Researcher: The target is the PadR N-terminal domain-containing protein, a transcription regulator, and the starting design is a nanobody. How does it sit?

Target: MSGLTEKLRRVYVPMTETGFYILFCLQKERHGYSITQKVKDLTEGQLSISPGTMYGTLAKMEKDGLIAFVREEEKRKLYSITELGRQILELEIQRIERLYRNSKEEV

Starting nanobody: DVQLQESGGGLVQAGGSLRLSCAASGSIDDFIFMGWWRQAPGKEREFVARIGYGPGTYLADSVKGRFTISIDSAENTLALQMNRLKPEDTAVYYCFALDIREYWGQGTQVTVSS

Modeller: It lies mainly against helices. Numbering runs sequentially along each chain, not by an antibody scheme. In CDR1, D29 and D30 pair with target K28 and K38, while I32 rests on target F20 and I93. In CDR2, R50 forms salt bridges with target E90 and E97. CDR3 gathers F96, L98 and E102 around target Y100. All structures are computed, and every effect comes from comparing predicted interfaces rather than from measurement.

Researcher: Is complex formation favoured or disfavoured by R50S, Y53P and G56D together in CDR2?

Modeller: Neither, as predicted, so the start remains the baseline. S50 gives up both salt bridges and D56 sits near the like-charged target E90. However, P53 adds contact with target I93, and binder Y58 gains a hydrogen bond to target R101. Losses and gains may cancel.

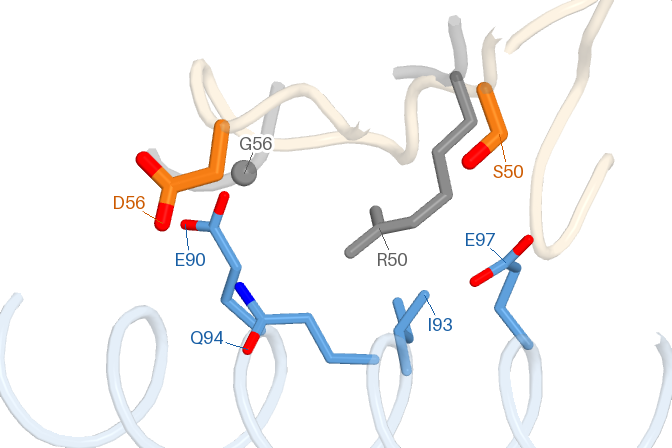
R50S and G56D near target E90, I93, Q94 and E97, with old side chains gray, new ones orange and target residues blue. Here and below, any dashes link polar atoms that lie close in one sampled model; the text counts only contacts that most of the models share.

Researcher: Is the effect on affinity positive, negative or null for Y53S and G54V in CDR2 with E102D in CDR3?

Modeller: Positive in the prediction, and this variant becomes the baseline. S53 hydrogen-bonds to target Q27, which the tyrosine simply leaned on. V54 meets target Q27, L89 and E90, where glycine had no stable contact. D102 keeps the glutamate's hydrogen bond to target Y100 and salt bridge to K104. No mutation can be credited alone.

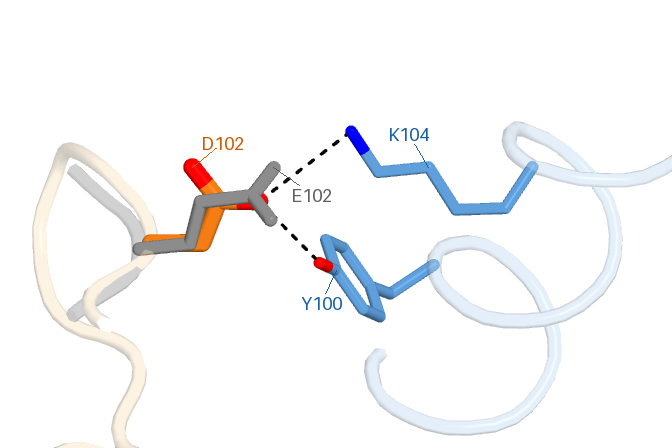
E102D beside target Y100 and K104.

Researcher: Could L98I in CDR3 weaken the interaction?

Modeller: Yes, it is predicted to weaken it greatly. Leucine lies against target Y100, but with isoleucine the nanobody cannot be placed reliably. Branching nearer the backbone may spoil the fit.

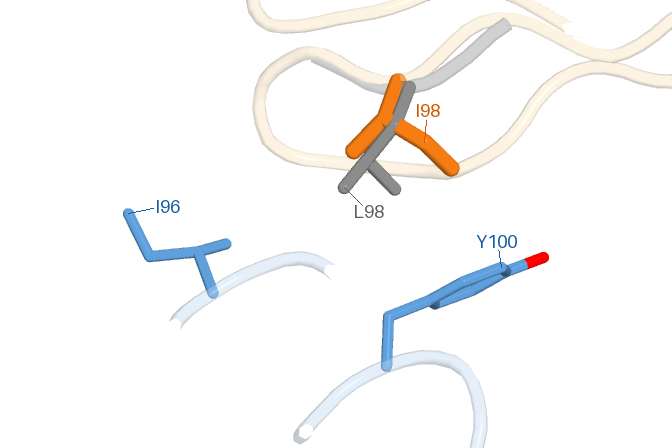
L98I beside target I96 and Y100.

Researcher: In what direction, if any, would D30Y in CDR1 with I100G and D102I in CDR3 move binding?

Modeller: Steeply downward in the model, with no dependable pose. The mutations remove the acids that pair with target K38 and K104, and the side chain touching target T43 and E44. Any of these could matter.

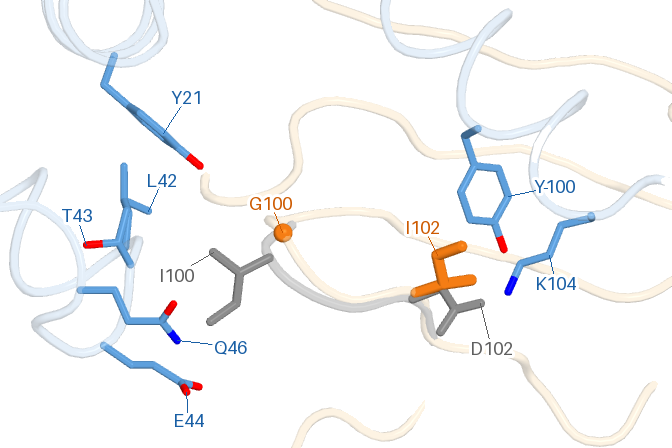
I100G and D102I, laid onto the earlier pose, near target Y21, L42, T43, E44, Q46, Y100 and K104.

Researcher: Is the complex favoured or disfavoured by L98V in CDR3?

Modeller: Strongly disfavoured, the prediction says, and the pose is again uncertain. Valine branches early like isoleucine, which suggests that leucine's shape matters against target Y100 and hydrophobicity is not enough.

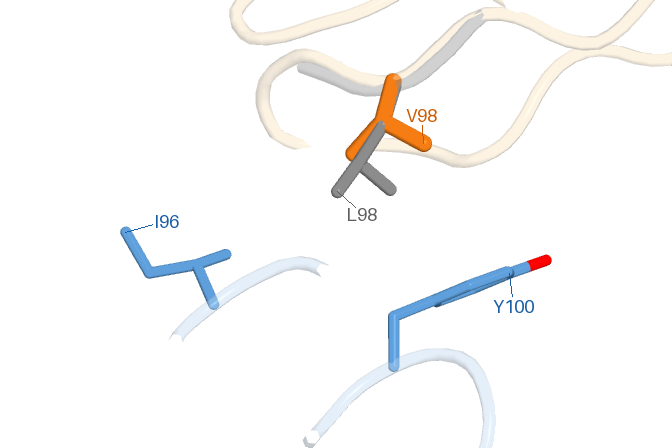
L98V, laid onto the earlier pose, beside target I96 and Y100.

Researcher: Is the effect of D30V in CDR1 positive, negative or null?

Modeller: Negative for predicted affinity. Valine still touches target L42, and binder W37 gains contact with target Y100, but the salt bridge to K38 goes. The charge seems to be what counts.

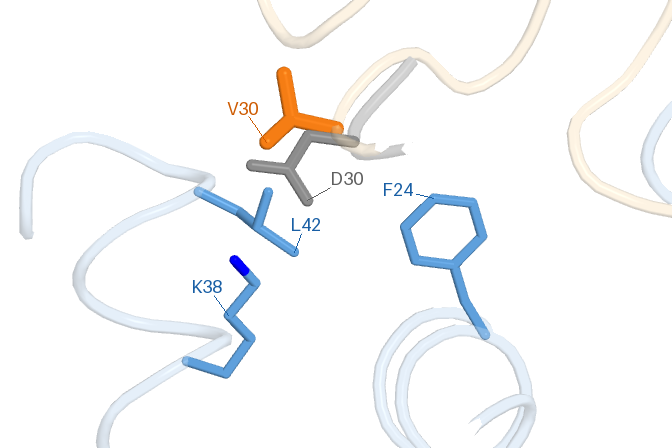
D30V near target F24, K38 and L42.

Researcher: Could G52S in CDR2 weaken binding?

Modeller: Unlikely; it should strengthen it greatly, and it joins the baseline. Glycine makes no lasting contact, whereas serine hydrogen-bonds to target E90 and nestles against I93. Binder V54 also gains a backbone hydrogen bond to target R86, though W37 leaves target R101. A small hydroxyl side chain apparently fills space while satisfying the acid.

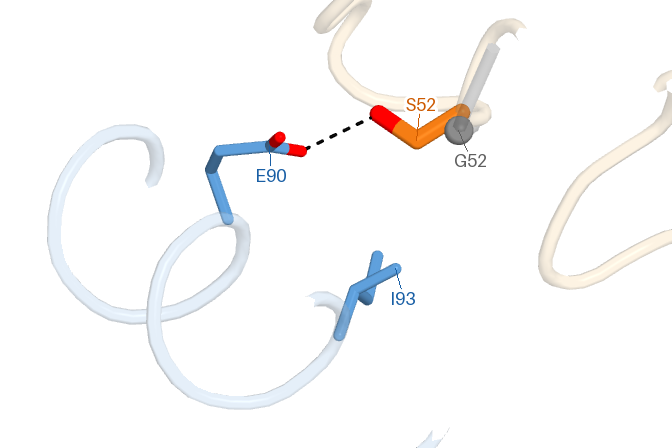
G52S beside target E90 and I93.

Researcher: Which way, if any, would D29Y in CDR1 move binding?

Modeller: It is expected to stay about level, so the baseline keeps aspartate. Tyrosine loses the salt bridge to target K28 and only grazes F24. That charge pair appears dispensable.

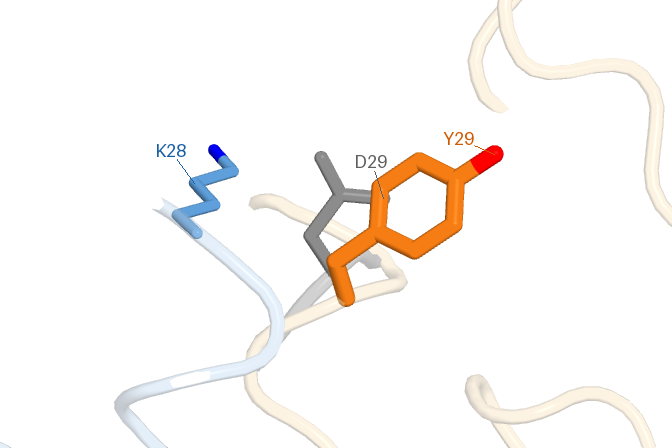
D29Y beside target K28.

Researcher: Is the complex favoured or disfavoured by Y58N, by CDR2?

Modeller: Favoured in the prediction, giving a new baseline. Tyrosine only brushes target R101, while asparagine hydrogen-bonds to target E97, and binder W37 returns to target R101. The compact amide probably suits this charged stretch of helix better.

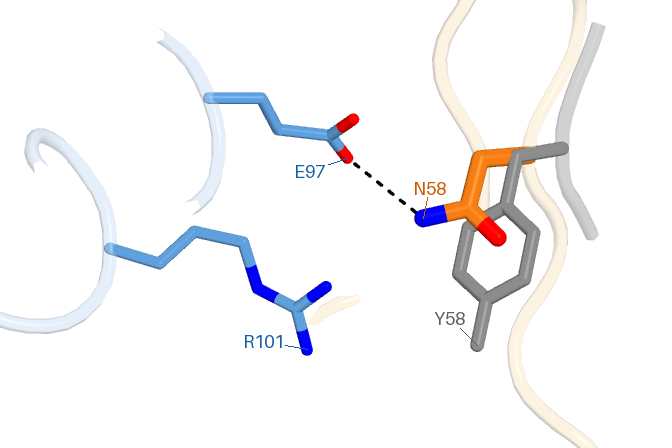
Y58N near target E97 and R101.

Researcher: What is the effect on affinity of I32L, V54Y and D102M, one in each CDR?

Modeller: Strongly negative as computed, with no trustworthy pose. In the baseline, I32 touches target F20 and I93, V54 fits against R86, L89 and E90, and D102 pairs with K104. Altered shape, extra bulk or lost charge could each be responsible.

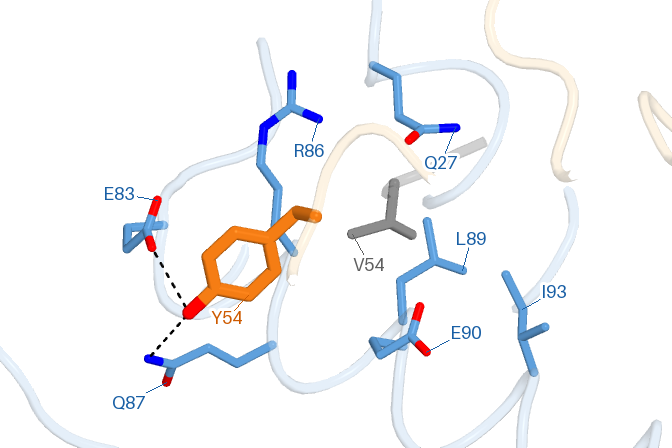
V54Y near target Q27, E83, R86, Q87, L89, E90 and I93.

Researcher: Could P55L in CDR2 weaken the interaction?

Modeller: Yes, the predicted weakening is large. Proline hardly meets target E90, and leucine reaches E90, I93 and Q94. Yet binder R50 and S52 lose their polar links to E90, and D29 loses its salt bridge to target K28. Proline may hold the loop in a useful shape.

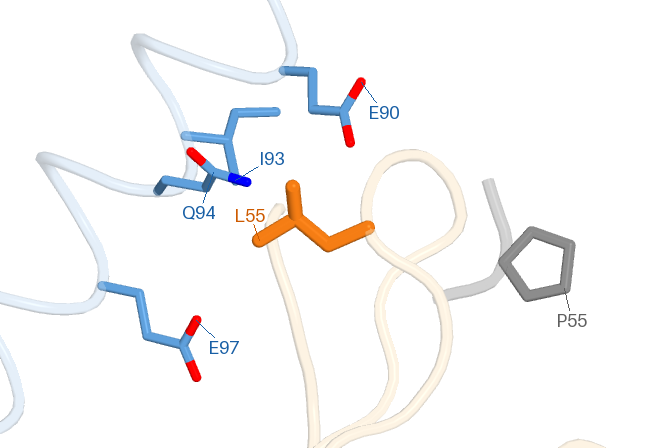
P55L, with the old binder laid onto the new pose, near target E90, I93, Q94 and E97.

Researcher: In what direction would D102W in CDR3 move binding?

Modeller: Sharply downward in the model, which finds no convincing placement. Aspartate hydrogen-bonds to target Y100 and pairs with K104. Tryptophan is uncharged and much bulkier, and either difference could hurt.

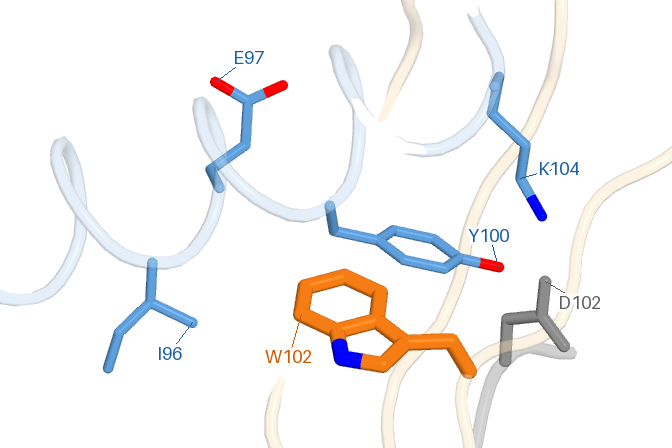
D102W near target I96, E97, Y100 and K104.

Researcher: Is the complex favoured or disfavoured by P55T and G56S in CDR2 with D102Q in CDR3?

Modeller: It is predicted to be heavily disfavoured. S56 gains a hydrogen bond to target E90, but T55 has no consistent contact. Q102 keeps the hydrogen bond to target Y100 without the K104 salt bridge. Binder V54 and N58 also lose hydrogen bonds to target Q27 and E97. Losing the proline or the acid could explain it.

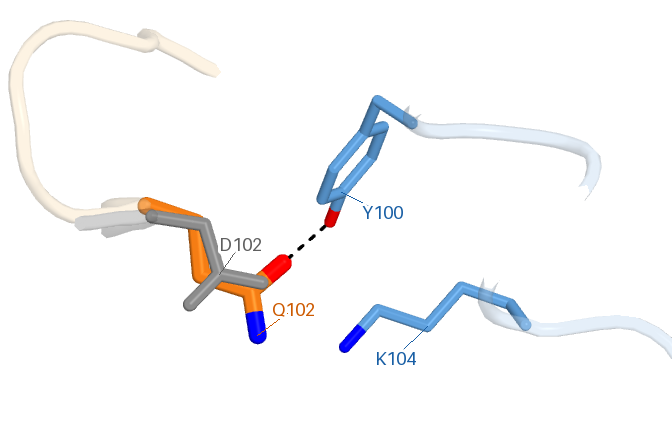
D102Q beside target Y100 and K104.

Researcher: Is the effect positive, negative or null for D29N and F33L in CDR1 with I100Y in CDR3?

Modeller: Negative, by prediction. N29 drops the salt bridge to target K28, and L33 retains contact with E97. The new tyrosine keeps contact with target T43 and hydrogen-bonds to E44, while binder N58 loses its bond to E97. Since D29Y is tolerated, the lost K28 pair is probably not the whole cause.

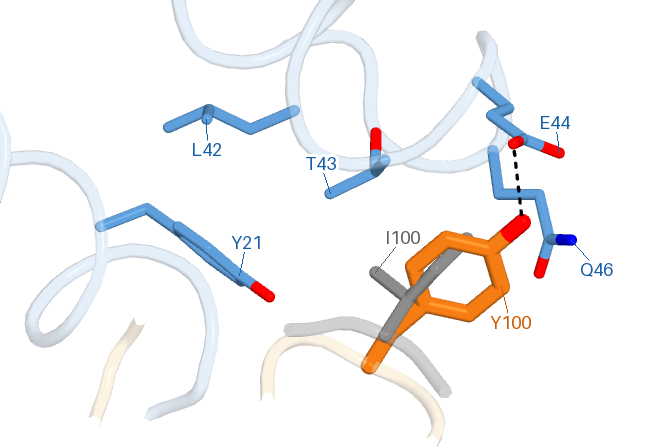
I100Y near target Y21, L42, T43, E44 and Q46.

Researcher: Could D30L in CDR1 weaken binding?

Modeller: Yes, it is expected to. Like valine, leucine keeps contact with target L42 but cannot pair with K38, which again points to the charge.

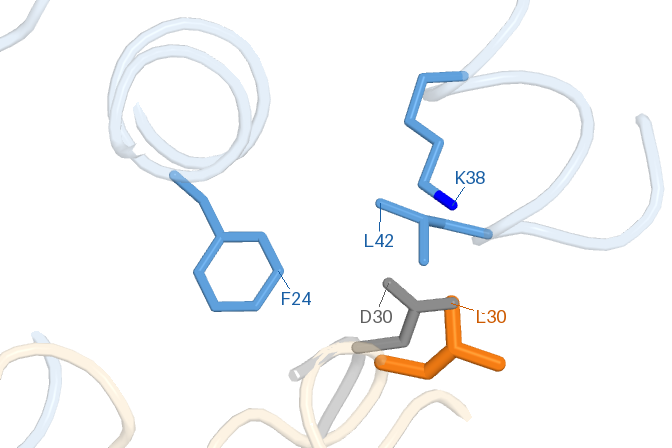
D30L near target F24, K38 and L42.

Researcher: Which way would P55A in CDR2 move binding?

Modeller: A long way downward, as modelled. Alanine touches target E90 and I93, but binder R50, S52 and D29 lose the same links as with leucine. Small and large replacements both fail, so proline's backbone constraint is a likelier explanation than size.

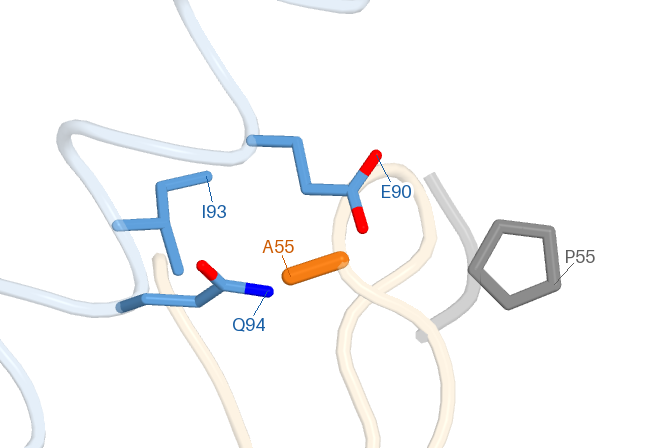
P55A, with the old binder laid onto the new pose, near target E90, I93 and Q94.

Researcher: Which design comes out best overall?

Modeller: The one carrying G52S, Y53S, G54V, Y58N and E102D. It is predicted to bind far better than the start, with a confidently modelled interface.

Final nanobody: DVQLQESGGGLVQAGGSLRLSCAASGSIDDFIFMGWWRQAPGKEREFVARISSVPGTNLADSVKGRFTISIDSAENTLALQMNRLKPEDTAVYYCFALDIRDYWGQGTQVTVSS

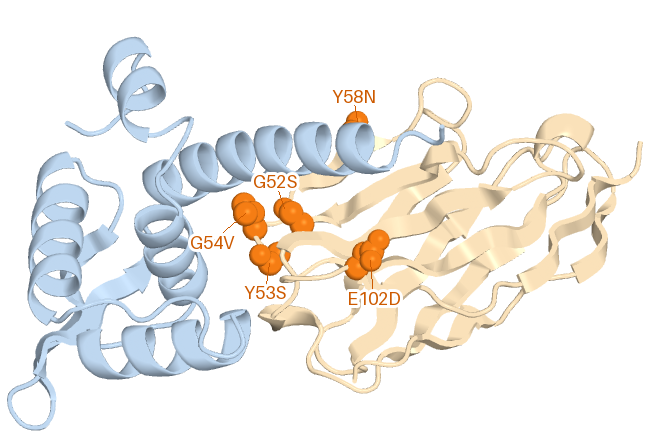
The final complex, with the target pale blue, the binder pale orange and side chains that differ from the start as orange spheres.

Researcher: What does this target want from a binder?

Modeller: The predictions favour compact hydrogen-bonding side chains in CDR2, with S52 at target E90 and N58 at target E97. S53 and V54 suit the surface around target Q27 and L89, though their benefit appears only in combination. Proline belongs at binder position 55, apparently for loop shape. At target Y100 the predictions favour leucine at binder position 98, along with an acid at 102 that also reaches target K104. Binder position 30 needs its acid for target K38, whereas 29 is more forgiving.

They argue against isoleucine or valine at 98, hydrophobic replacements for the acids at 30 and 102, and trading P55 for extra contact at the cost of the polar links to target E90.